The target was a bacterial PIN domain-containing protein. Its site was a mostly helical surface, with hydrophobic side chains bordered by charged and polar ones.

Target sequence: MIKQRIVIDTNCFVSRLLTPKSITSQAVRYAFDHHHILVSSETLTELERVLSRKKFDNYVSLENRQKLILYLKSIAEMVDVLNPVQVCRDAKDDKFISLAIDGSANLIITGDEDLLVLNSYQNIHIVSPNNFLAQIKLEQ

Starting design, a 64-residue minibinder: MSFEKLLKEFLEMLTPEERERVLEILDDIVDEDMDEEMKKTLLDFAAMLAGAGDKFEEFMKRNQ

Predicted complex (target, then binder):
């Protein structure tokens, strides 16, 4: 298997905690196990903000959620985004495209329609979690 | 199955290096008084972070 460079949408990562048995959670686990996962300061800041929400307090302490993020940073590749772009219908999603370009990513995994509608951008393929896993099953 | 039993059985599938990484991560993210289902969710997460996600998936399939 050729190791790819992958950007993962914040909500897909969060599914590891909220819906651990979901297709999305399985896709994220596979991507981390077999591929290079890229992050930027912008995508990590968004993840930290989402994981700071009070709805998580009843499941995992804030301290332990912060430690999860530190472990994520230790295994992901940090990319300095120098050339941000404006391409998405929702500007908040541009950070994933900008990261993918400057990080030389092959794939973006997302459930977000505003990203998925692009289908691809500069040879970066934008796929749903279900389609990501379906492609893996065909290559086996 | 309790978390402790599930953890013990999962660790037997791992190399010593993988066990050490999984246990280190669990020590940081799991509290003793945490809900049992959340502990299992965080074990899944720890396996991923340690590079042992495939082994965890295989283990869970065997123990359905």
């Amino acid at each position: 298997m050729i190791k790819q460079r992958i950007v993962i949408d914040t909500n897909c990562f969060v599914s590891r905690l909220l819906t651990p048995k979901s297709i999305t959670s399985q896709a994220v686990r596979y991507a981390f196990d077999h591929h290079h996962i890229l992050v930027s300061s912008e995508t990590l800041t968004e993840l930290e903000r989402v994981l700071s929400r009070k709805k998580f307090d009843n499941y995992v302490s804030l301290e332990n959620r912060q430690k999860l993020i530190l472990y994520l940073k230790s295994i992901a590749e940090m990319v300095d985004v120098l050339n941000p772009v404006q391409v998405c219908r929702d500007a908040k999603d541009d950070k994933f495209i900008s990261l993918a370009i400057d990080g030389s990513a092959n794939l973006i995994i997302t459930g977000d329609e505003d990203l998925l509608v692009l289908n691809s951008y500069q040879n970066i393929h934008i796929v749903s979690p279900n389609n990501f896993l379906a492609q893996i099953k065909l290559e086996q | 199955m309790s978390f402790e039993k599930l953890l013990k059985e999962f660790l037997e599938m791992l190399t010593p290096e993988e066990r050490e990484r999984v246990l280190e991560i669990l020590d940081d993210i799991v509290d003793e008084d945490m809900d049992e289902e959340m502990k299992k969710t965080l074990l899944d997460f720890a396996a991923m972070l340690a590079g042992a996600g495939d082994k965890f998936e295989e283990f869970m399939k065997r123990n359905q």

Every structure and binding outcome here came from prediction, and none was measured.

In the starting model, binder helix 3 laid Thr41, Leu42, Phe45, Met48 and Leu49 across a target patch that included Leu17, Phe32, Val60, Leu68 and Ile75. Binder Asp44 formed salt bridges with target Arg16 and Arg29. Binder helix 2 leaned on target Lys67 and Tyr71, while helix 4 met target Asp33 and His34. A script chose the swaps, and each trial was built on and compared with the incumbent, the best design so far.

Trial 1 introduced Thr41→Tyr, and the result was a steep decline in predicted binding. Binder Thr41, in helix 3, had rested against target Leu17 and Pro20, but the variant could not be placed reliably. The aromatic ring may have been too large for that space. The starting design remained the incumbent.

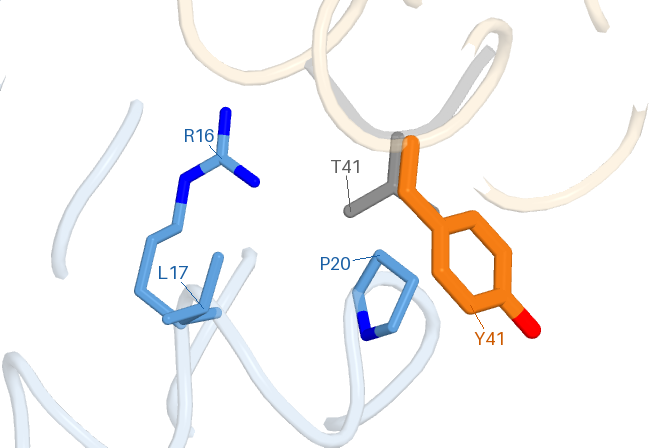
Thr41→Tyr, with the old side chain in gray, the new one in orange, and target Arg16, Leu17 and Pro20 in blue. In every panel, a dashed line is a polar contact in that particular model; the text follows the consensus of the predictions, so the two can differ.

In trial 2, the model estimated that Leu49→Phe boosted binding. The leucine, in helix 3, had touched target Tyr71, Leu72 and Ile75, whereas the phenylalanine touched Leu68, Tyr71 and Ile75. Binder Leu42 also reached target Leu68, although some contact with target Arg16 was lost. The larger ring probably filled this hydrophobic patch better. The variant became the incumbent.

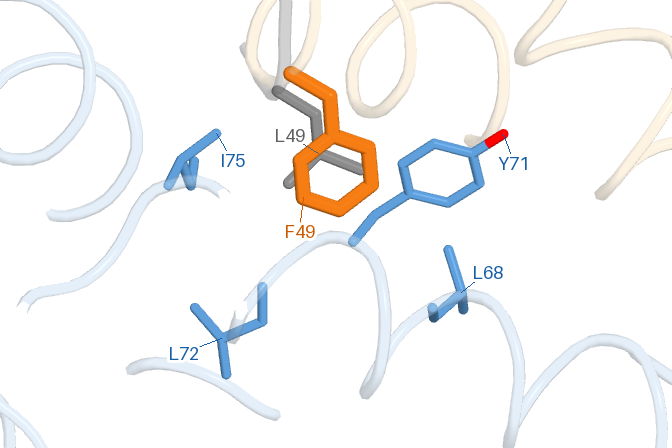
Leu49→Phe beside target Leu68, Tyr71, Leu72 and Ile75.

Under Arg21→Gln + Asp31→Tyr + Asp54→Ala in trial 3, predicted affinity moved sharply downward. Binder Arg21 had made no lasting target contact, while loop residue Asp31 had hydrogen-bonded to target Asn64, and binder Asp54 to target His34. With no dependable model of the new complex, the loss could not be assigned to one swap. None was kept.

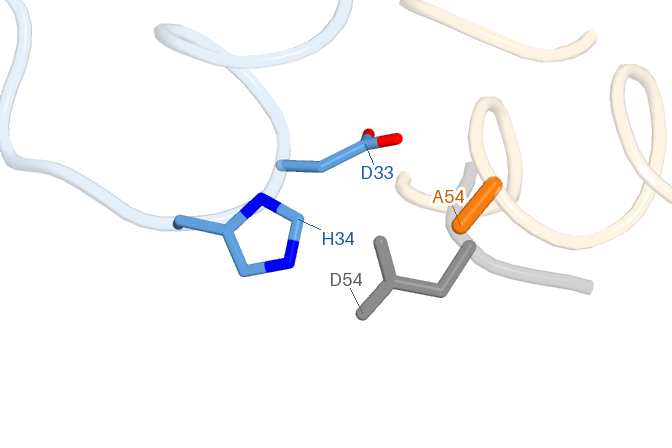
Asp54→Ala beside target Asp33 and His34.

In trial 4, introducing Lys5→Glu + Asp31→Ser + Met34→His greatly decreased computed affinity. Binder position 5, in helix 1, made no steady contact either way. In the binder loop, Ser31 lost the hydrogen bond to target Asn64, and His34 only grazed the target, as the methionine had. The salt bridge from binder Glu57 to target Arg29 also disappeared. The loop swaps may have shifted the fit, but neither was isolated, and the incumbent stood.

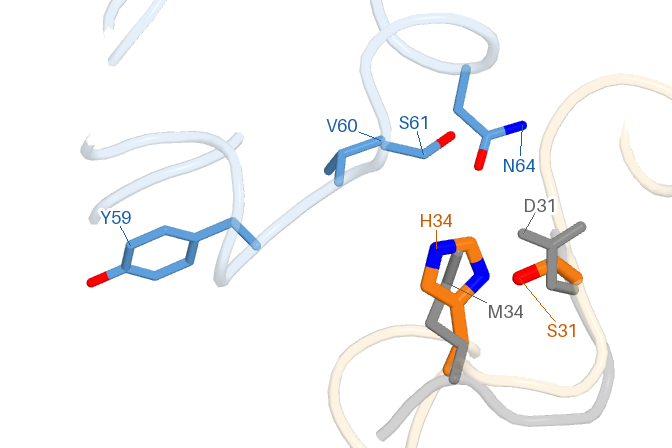
Met34→His and Asp31→Ser near target Tyr59, Val60, Ser61 and Asn64.

Following Ile25→Val in trial 5, the modelled complex showed essentially unchanged binding. Both side chains reached from helix 2 to target Tyr71, suggesting that isoleucine's extra carbon added little. A backbone hydrogen bond between binder Asp28 and target Lys67 was lost at no evident cost. The swap was not adopted.

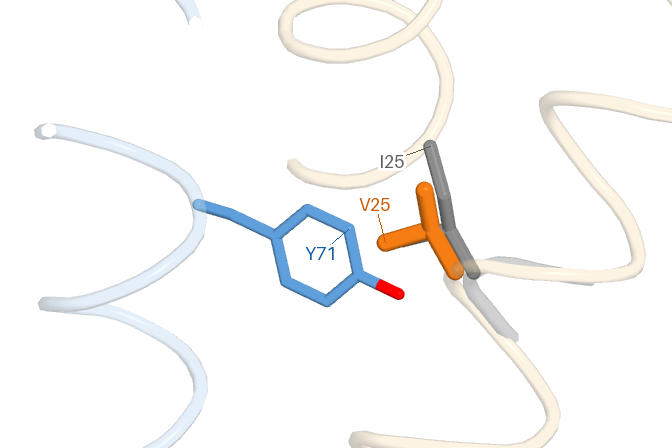
Ile25→Val beside target Tyr71.

Following Asp28→Tyr in trial 6, predicted binding was greatly reduced. The aspartate, in helix 2, had hydrogen-bonded to target Tyr71 and made a backbone hydrogen bond with target Lys67. The tyrosine lay against both without those bonds, and binder Ile29 lost touch with Tyr71. A ring can suit such neighbours, so the contacts did not readily explain so large a drop. The swap was discarded.

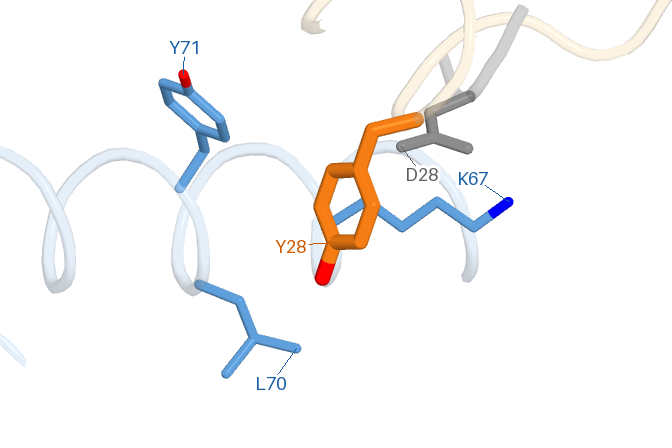
Asp28→Tyr beside target Lys67, Leu70 and Tyr71.

Trial 7 introduced Asp28→Gln + Asp44→Glu + Asp54→Lys and produced a large decline in predicted binding. No trustworthy placement emerged. The swaps had altered the binder's partners for target Tyr71, the Arg16 and Arg29 pair, and His34, on three helices at once. Glutamate preserved the charge at position 44, though its extra length may have disturbed the salt bridges. The incumbent was retained.

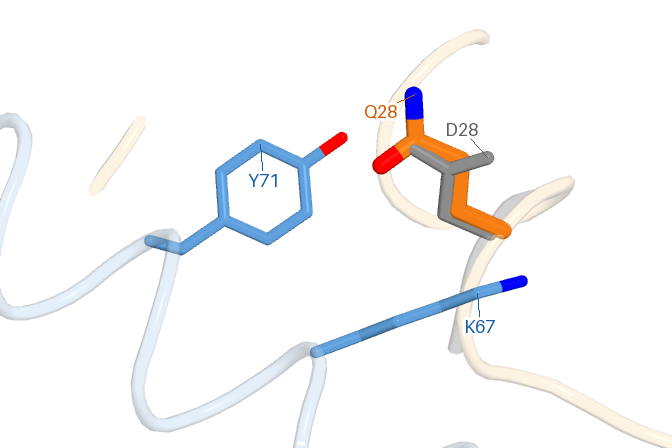
Asp28→Gln, overlaid on the earlier design's pose, near target Lys67 and Tyr71.

For trial 8, the model estimated that Gly53→Ser diminished binding. The glycine, in helix 4, had only brushed target Arg29 and Asp33, while serine pressed against both and hydrogen-bonded to Asp33. However, binder Glu57 lost its salt bridge to Arg29, and binder Asp28 its backbone bond with target Lys67. Even a small side chain may have nudged the helix away from better interactions. Glycine stayed.

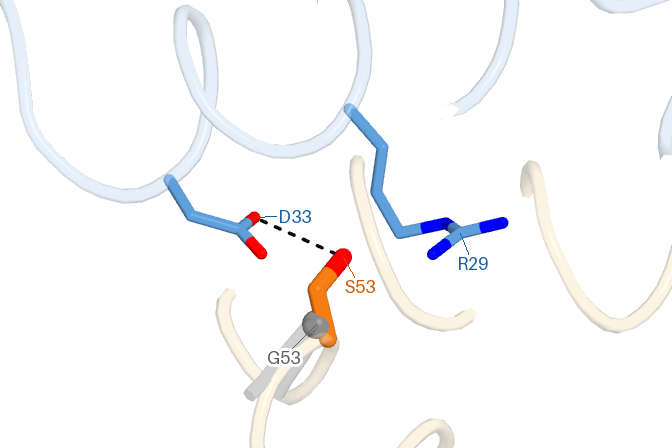
Gly53→Ser beside target Arg29 and Asp33.

Under Met38→Glu in trial 9, predicted affinity moved upward. The methionine, in helix 3, had lain against target Leu17, Tyr59 and Val60. Glutamate kept the Val60 contact and hydrogen-bonded to the backbone of target Ser61. Among other shifts, binder Asp28 gained a salt bridge to target Lys67, and binder Asp31 lost its bond to target Asn64. A polar anchor on this target loop plausibly outweighed the lost hydrophobic contact. Glu38 joined Phe49 in the incumbent.

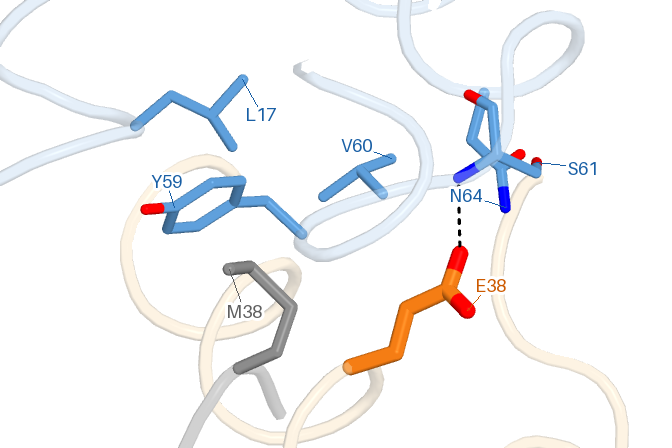
Met38→Glu among target Leu17, Tyr59, Val60, Ser61 and Asn64.

Introducing Asp44→Met + Ala52→Val + Asp54→Glu in trial 10 severely decreased expected affinity. The variant had no reliable bound arrangement. Methionine could not reproduce the salt bridges from binder Asp44 to target Arg16 and Arg29, and the two helix 4 swaps added bulk near target Asp33. Either effect could have contributed, and all three swaps were dropped.

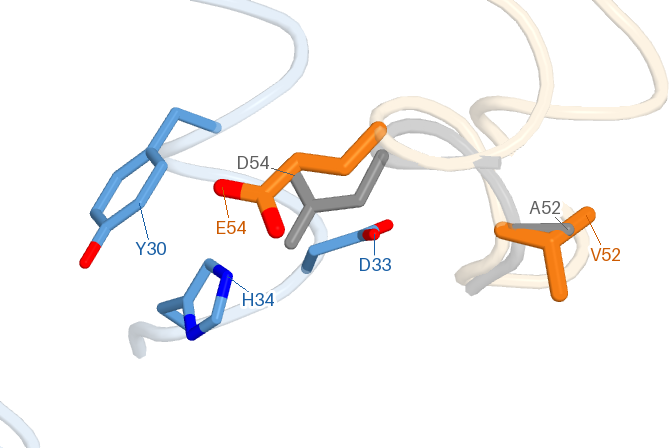
Asp54→Glu and Ala52→Val, overlaid on the earlier design's pose, near target Tyr30, Asp33 and His34.

Following Asp28→Glu + Phe49→Leu + Asp54→Glu in trial 11, the modelled complex showed heavily impaired binding. Binder Phe49 had by now been touching target Phe32, Leu68, Tyr71, Leu72 and Ile75, of which leucine reached only Ile75. Binder Glu28 lacked the salt bridge to target Lys67 and the hydrogen bond to Tyr71, while binder Glu54 kept much of aspartate's bonding. Thinner packing at position 49 was a likely contributor, in line with trial 2. The incumbent held.

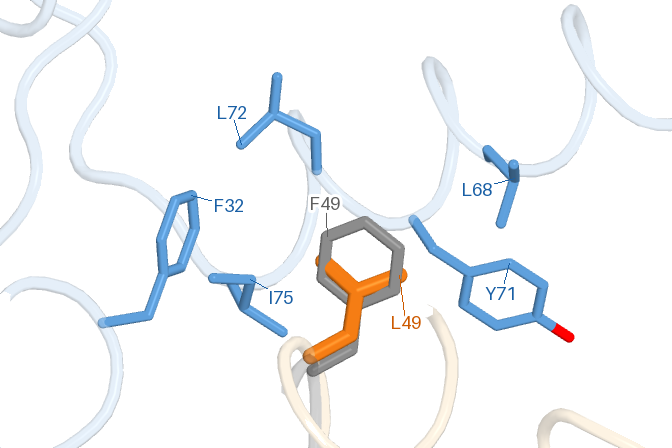
Phe49→Leu among target Phe32, Leu68, Tyr71, Leu72 and Ile75.

After Glu38→Leu + Phe45→Asp + Glu57→Tyr in trial 12, computed binding was strongly reduced. The new contacts could not be read with confidence. Binder Phe45 had covered target Arg16, Leu17 and Leu68, and a carboxylate would probably be costly to bury against those leucines. The other swaps removed the acids that had bonded to target Ser61 and Arg29. Nothing was carried forward.

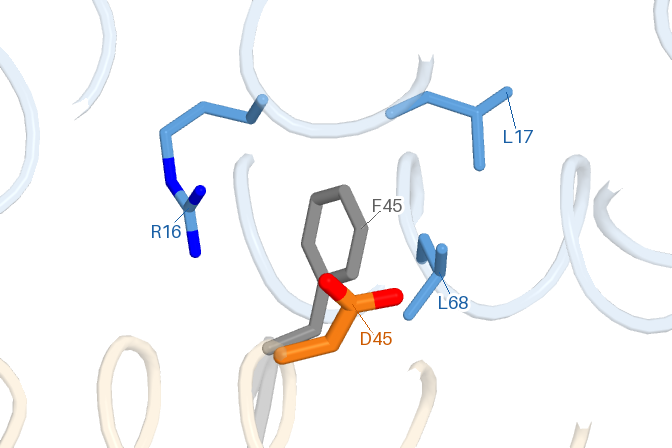
Phe45→Asp, overlaid on the earlier design's pose, near target Arg16, Leu17 and Leu68.

Trial 13 introduced Ile25→Val + Asp28→Phe + Asp54→Leu, and the result was an improvement in predicted binding. Binder Val25 still touched target Tyr71, and binder Phe28 traded polar bonds for packing against target Lys67, Leu70 and Tyr71. Binder Leu54 lay against target Arg29, Tyr30 and Asp33, keeping the backbone bond to Asp33 without placing a negative charge beside it. Elsewhere, binder Asp31 gained a salt bridge to target Lys67, and binder Glu38 gained hydrogen bonds to target Ser61 and Asn64. No single swap could be credited, and the contrast with Tyr28 in trial 6 remained unexplained. All three entered the incumbent.

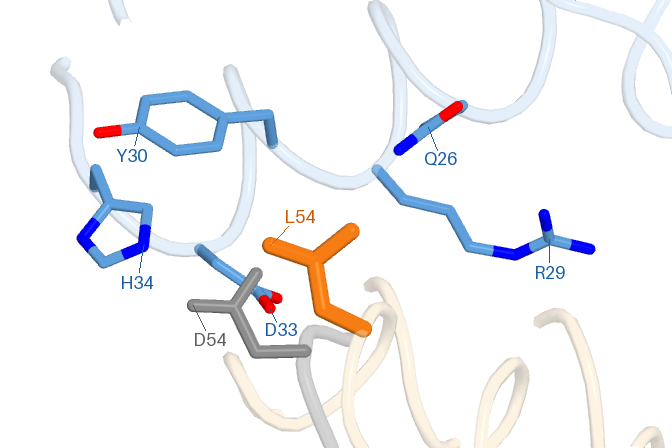
Asp54→Leu among target Gln26, Arg29, Tyr30, Asp33 and His34.

In trial 14, the model estimated that Leu54→Glu did not appreciably change binding. Glutamate kept the contact with target Tyr30 and the backbone bond to Asp33. It brought a like charge back beside Asp33 but also hydrogen-bonded to target His34, and these effects may have cancelled. The previous gain therefore seemed not to require leucine, although Leu54 stayed in the incumbent.

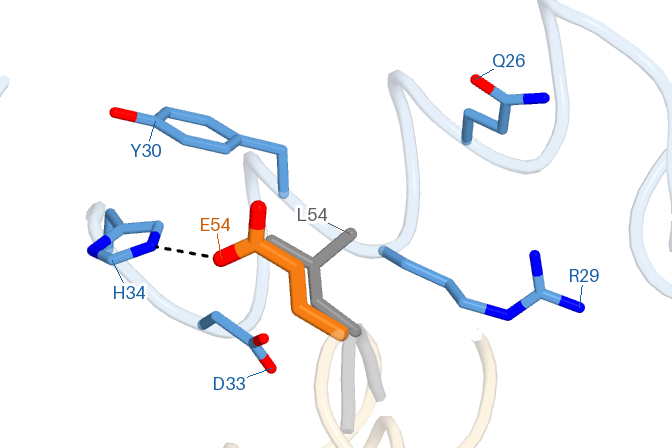
Leu54→Glu among target Gln26, Arg29, Tyr30, Asp33 and His34.

Under Leu42→Asp in trial 15, predicted affinity fell steeply. The leucine, in helix 3, had nestled against target Val60, Asn64 and Leu68. Aspartate offered only a hydrogen bond to Asn64, and binder Phe49 also lost contact with Leu68. One polar bond apparently could not repay the cost of putting a charge between hydrophobic residues. Leucine was retained.

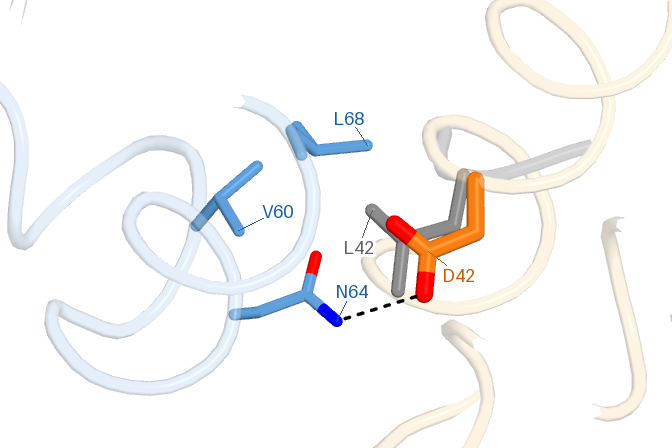
Leu42→Asp beside target Val60, Asn64 and Leu68.

Introducing Glu38→Phe + Asp44→Ile + Met48→Gln in trial 16 greatly decreased computed affinity. No credible complex was obtained. The swaps removed the groups that had bonded to target Ser61, Asn64, Arg16 and Arg29, and put a polar amide where binder Met48 had met target Val28 and Phe32. Each was a plausible liability, and the incumbent stood.

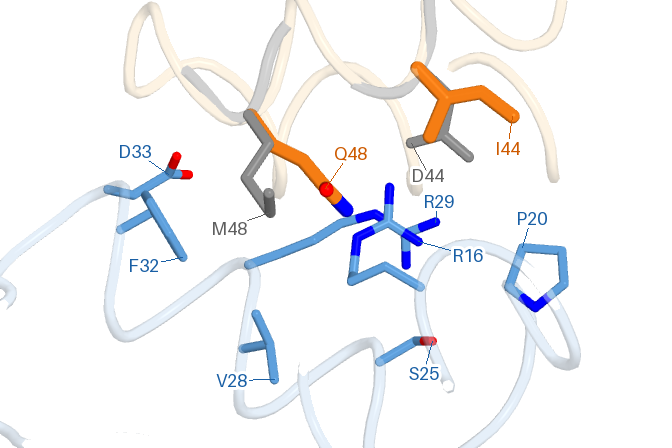
Met48→Gln and Asp44→Ile, overlaid on the earlier design's pose, near target Arg16, Val28, Arg29 and Phe32.

Following Asp31→Gln + Met34→Ser + Phe45→Lys in trial 17, the complex showed severely impaired predicted binding. Its geometry was uncertain. Binder Lys45 would have brought a positive charge close to target Arg16, Leu17 and Leu68, and neutral Gln31 could not keep the salt bridge to target Lys67. Binder Met34 had only skimmed target Asn64. The effects were not separable, and the variant was set aside.

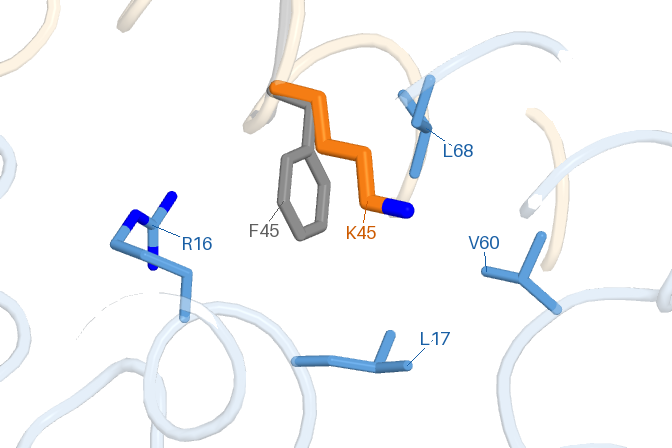
Phe45→Lys, overlaid on the earlier design's pose, near target Arg16, Leu17, Val60 and Leu68.

After Phe28→Val + Phe49→Arg + Leu54→Met in trial 18, expected binding was much reduced. The model could not settle on a placement. Both binder rings that had touched target Tyr71 were gone, and arginine seemed a poor match for the hydrophobic patch around target Leu68, Leu72 and Ile75, though it was not tested alone. The incumbent was unchanged.

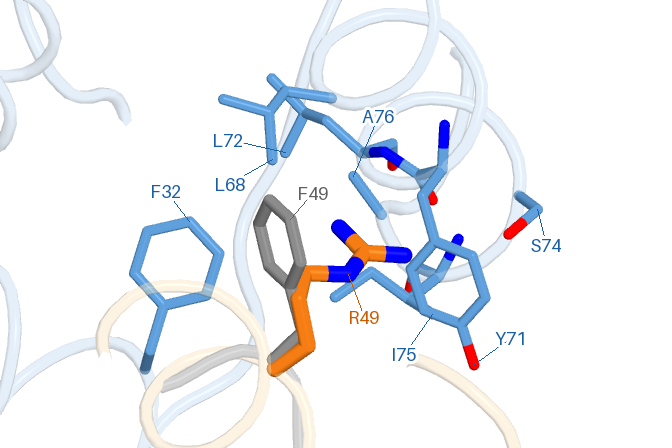
Phe49→Arg, overlaid on the earlier design's pose, near target Phe32, Leu68, Tyr71, Leu72 and Ile75.

Trial 19 introduced Leu42→Gln + Phe49→Leu + Glu57→Lys and gave a large decline in predicted binding. Without a reliable structure, the explanation rested on the old contacts. Two hydrophobic binder residues facing target Leu68 became more polar or smaller, and the salt-bridge partner of target Arg29 reversed its charge. Any of these may have hurt, and none was kept.

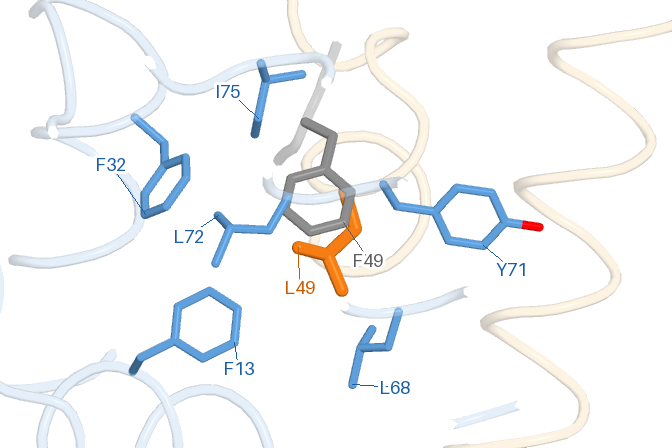
Phe49→Leu among target Phe13, Phe32, Leu68, Tyr71, Leu72 and Ile75.

The best design overall was the incumbent from trial 13, carrying Ile25→Val + Asp28→Phe + Met38→Glu + Leu49→Phe + Asp54→Leu. It was predicted to bind far better than the starting design, with a confidently modelled interface.

Final sequence: MSFEKLLKEFLEMLTPEERERVLEVLDFIVDEDMDEEEKKTLLDFAAMFAGAGLKFEEFMKRNQ

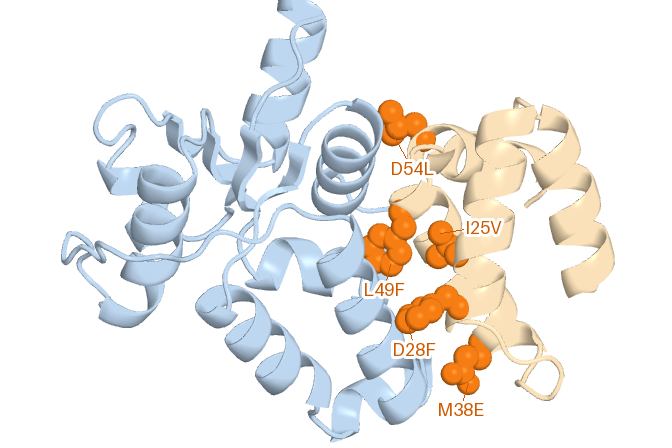
The whole final complex, with the target in pale blue, the binder in pale orange and the side chains that differ from the start as orange spheres.

Taken together, the predictions favored a hydrophobic face on binder helix 3, made of Leu42, Phe45, Met48 and Phe49. Single swaps supported phenylalanine over leucine at 49 and leucine over aspartate at 42, whereas the evidence for 45 and 48 came from combined swaps. Around that face, the favored design placed acids where the target offered partners: binder Glu38 at target Ser61 and Asn64, binder Asp44 between target Arg16 and Arg29, binder Glu57 at target Arg29, and binder Asp31 at target Lys67. Of these, only Glu38 was tested alone.

On the binder's flanks, the predictions accepted isoleucine or valine at 25 and leucine or glutamate at 54. Phenylalanine at 28 was favored in company with its two partner swaps, although tyrosine alone fared poorly there. The models preferred to keep Thr41 small and position 53 a glycine, and they argued against putting charge into the hydrophobic face or stripping away the acids that met the target's arginines.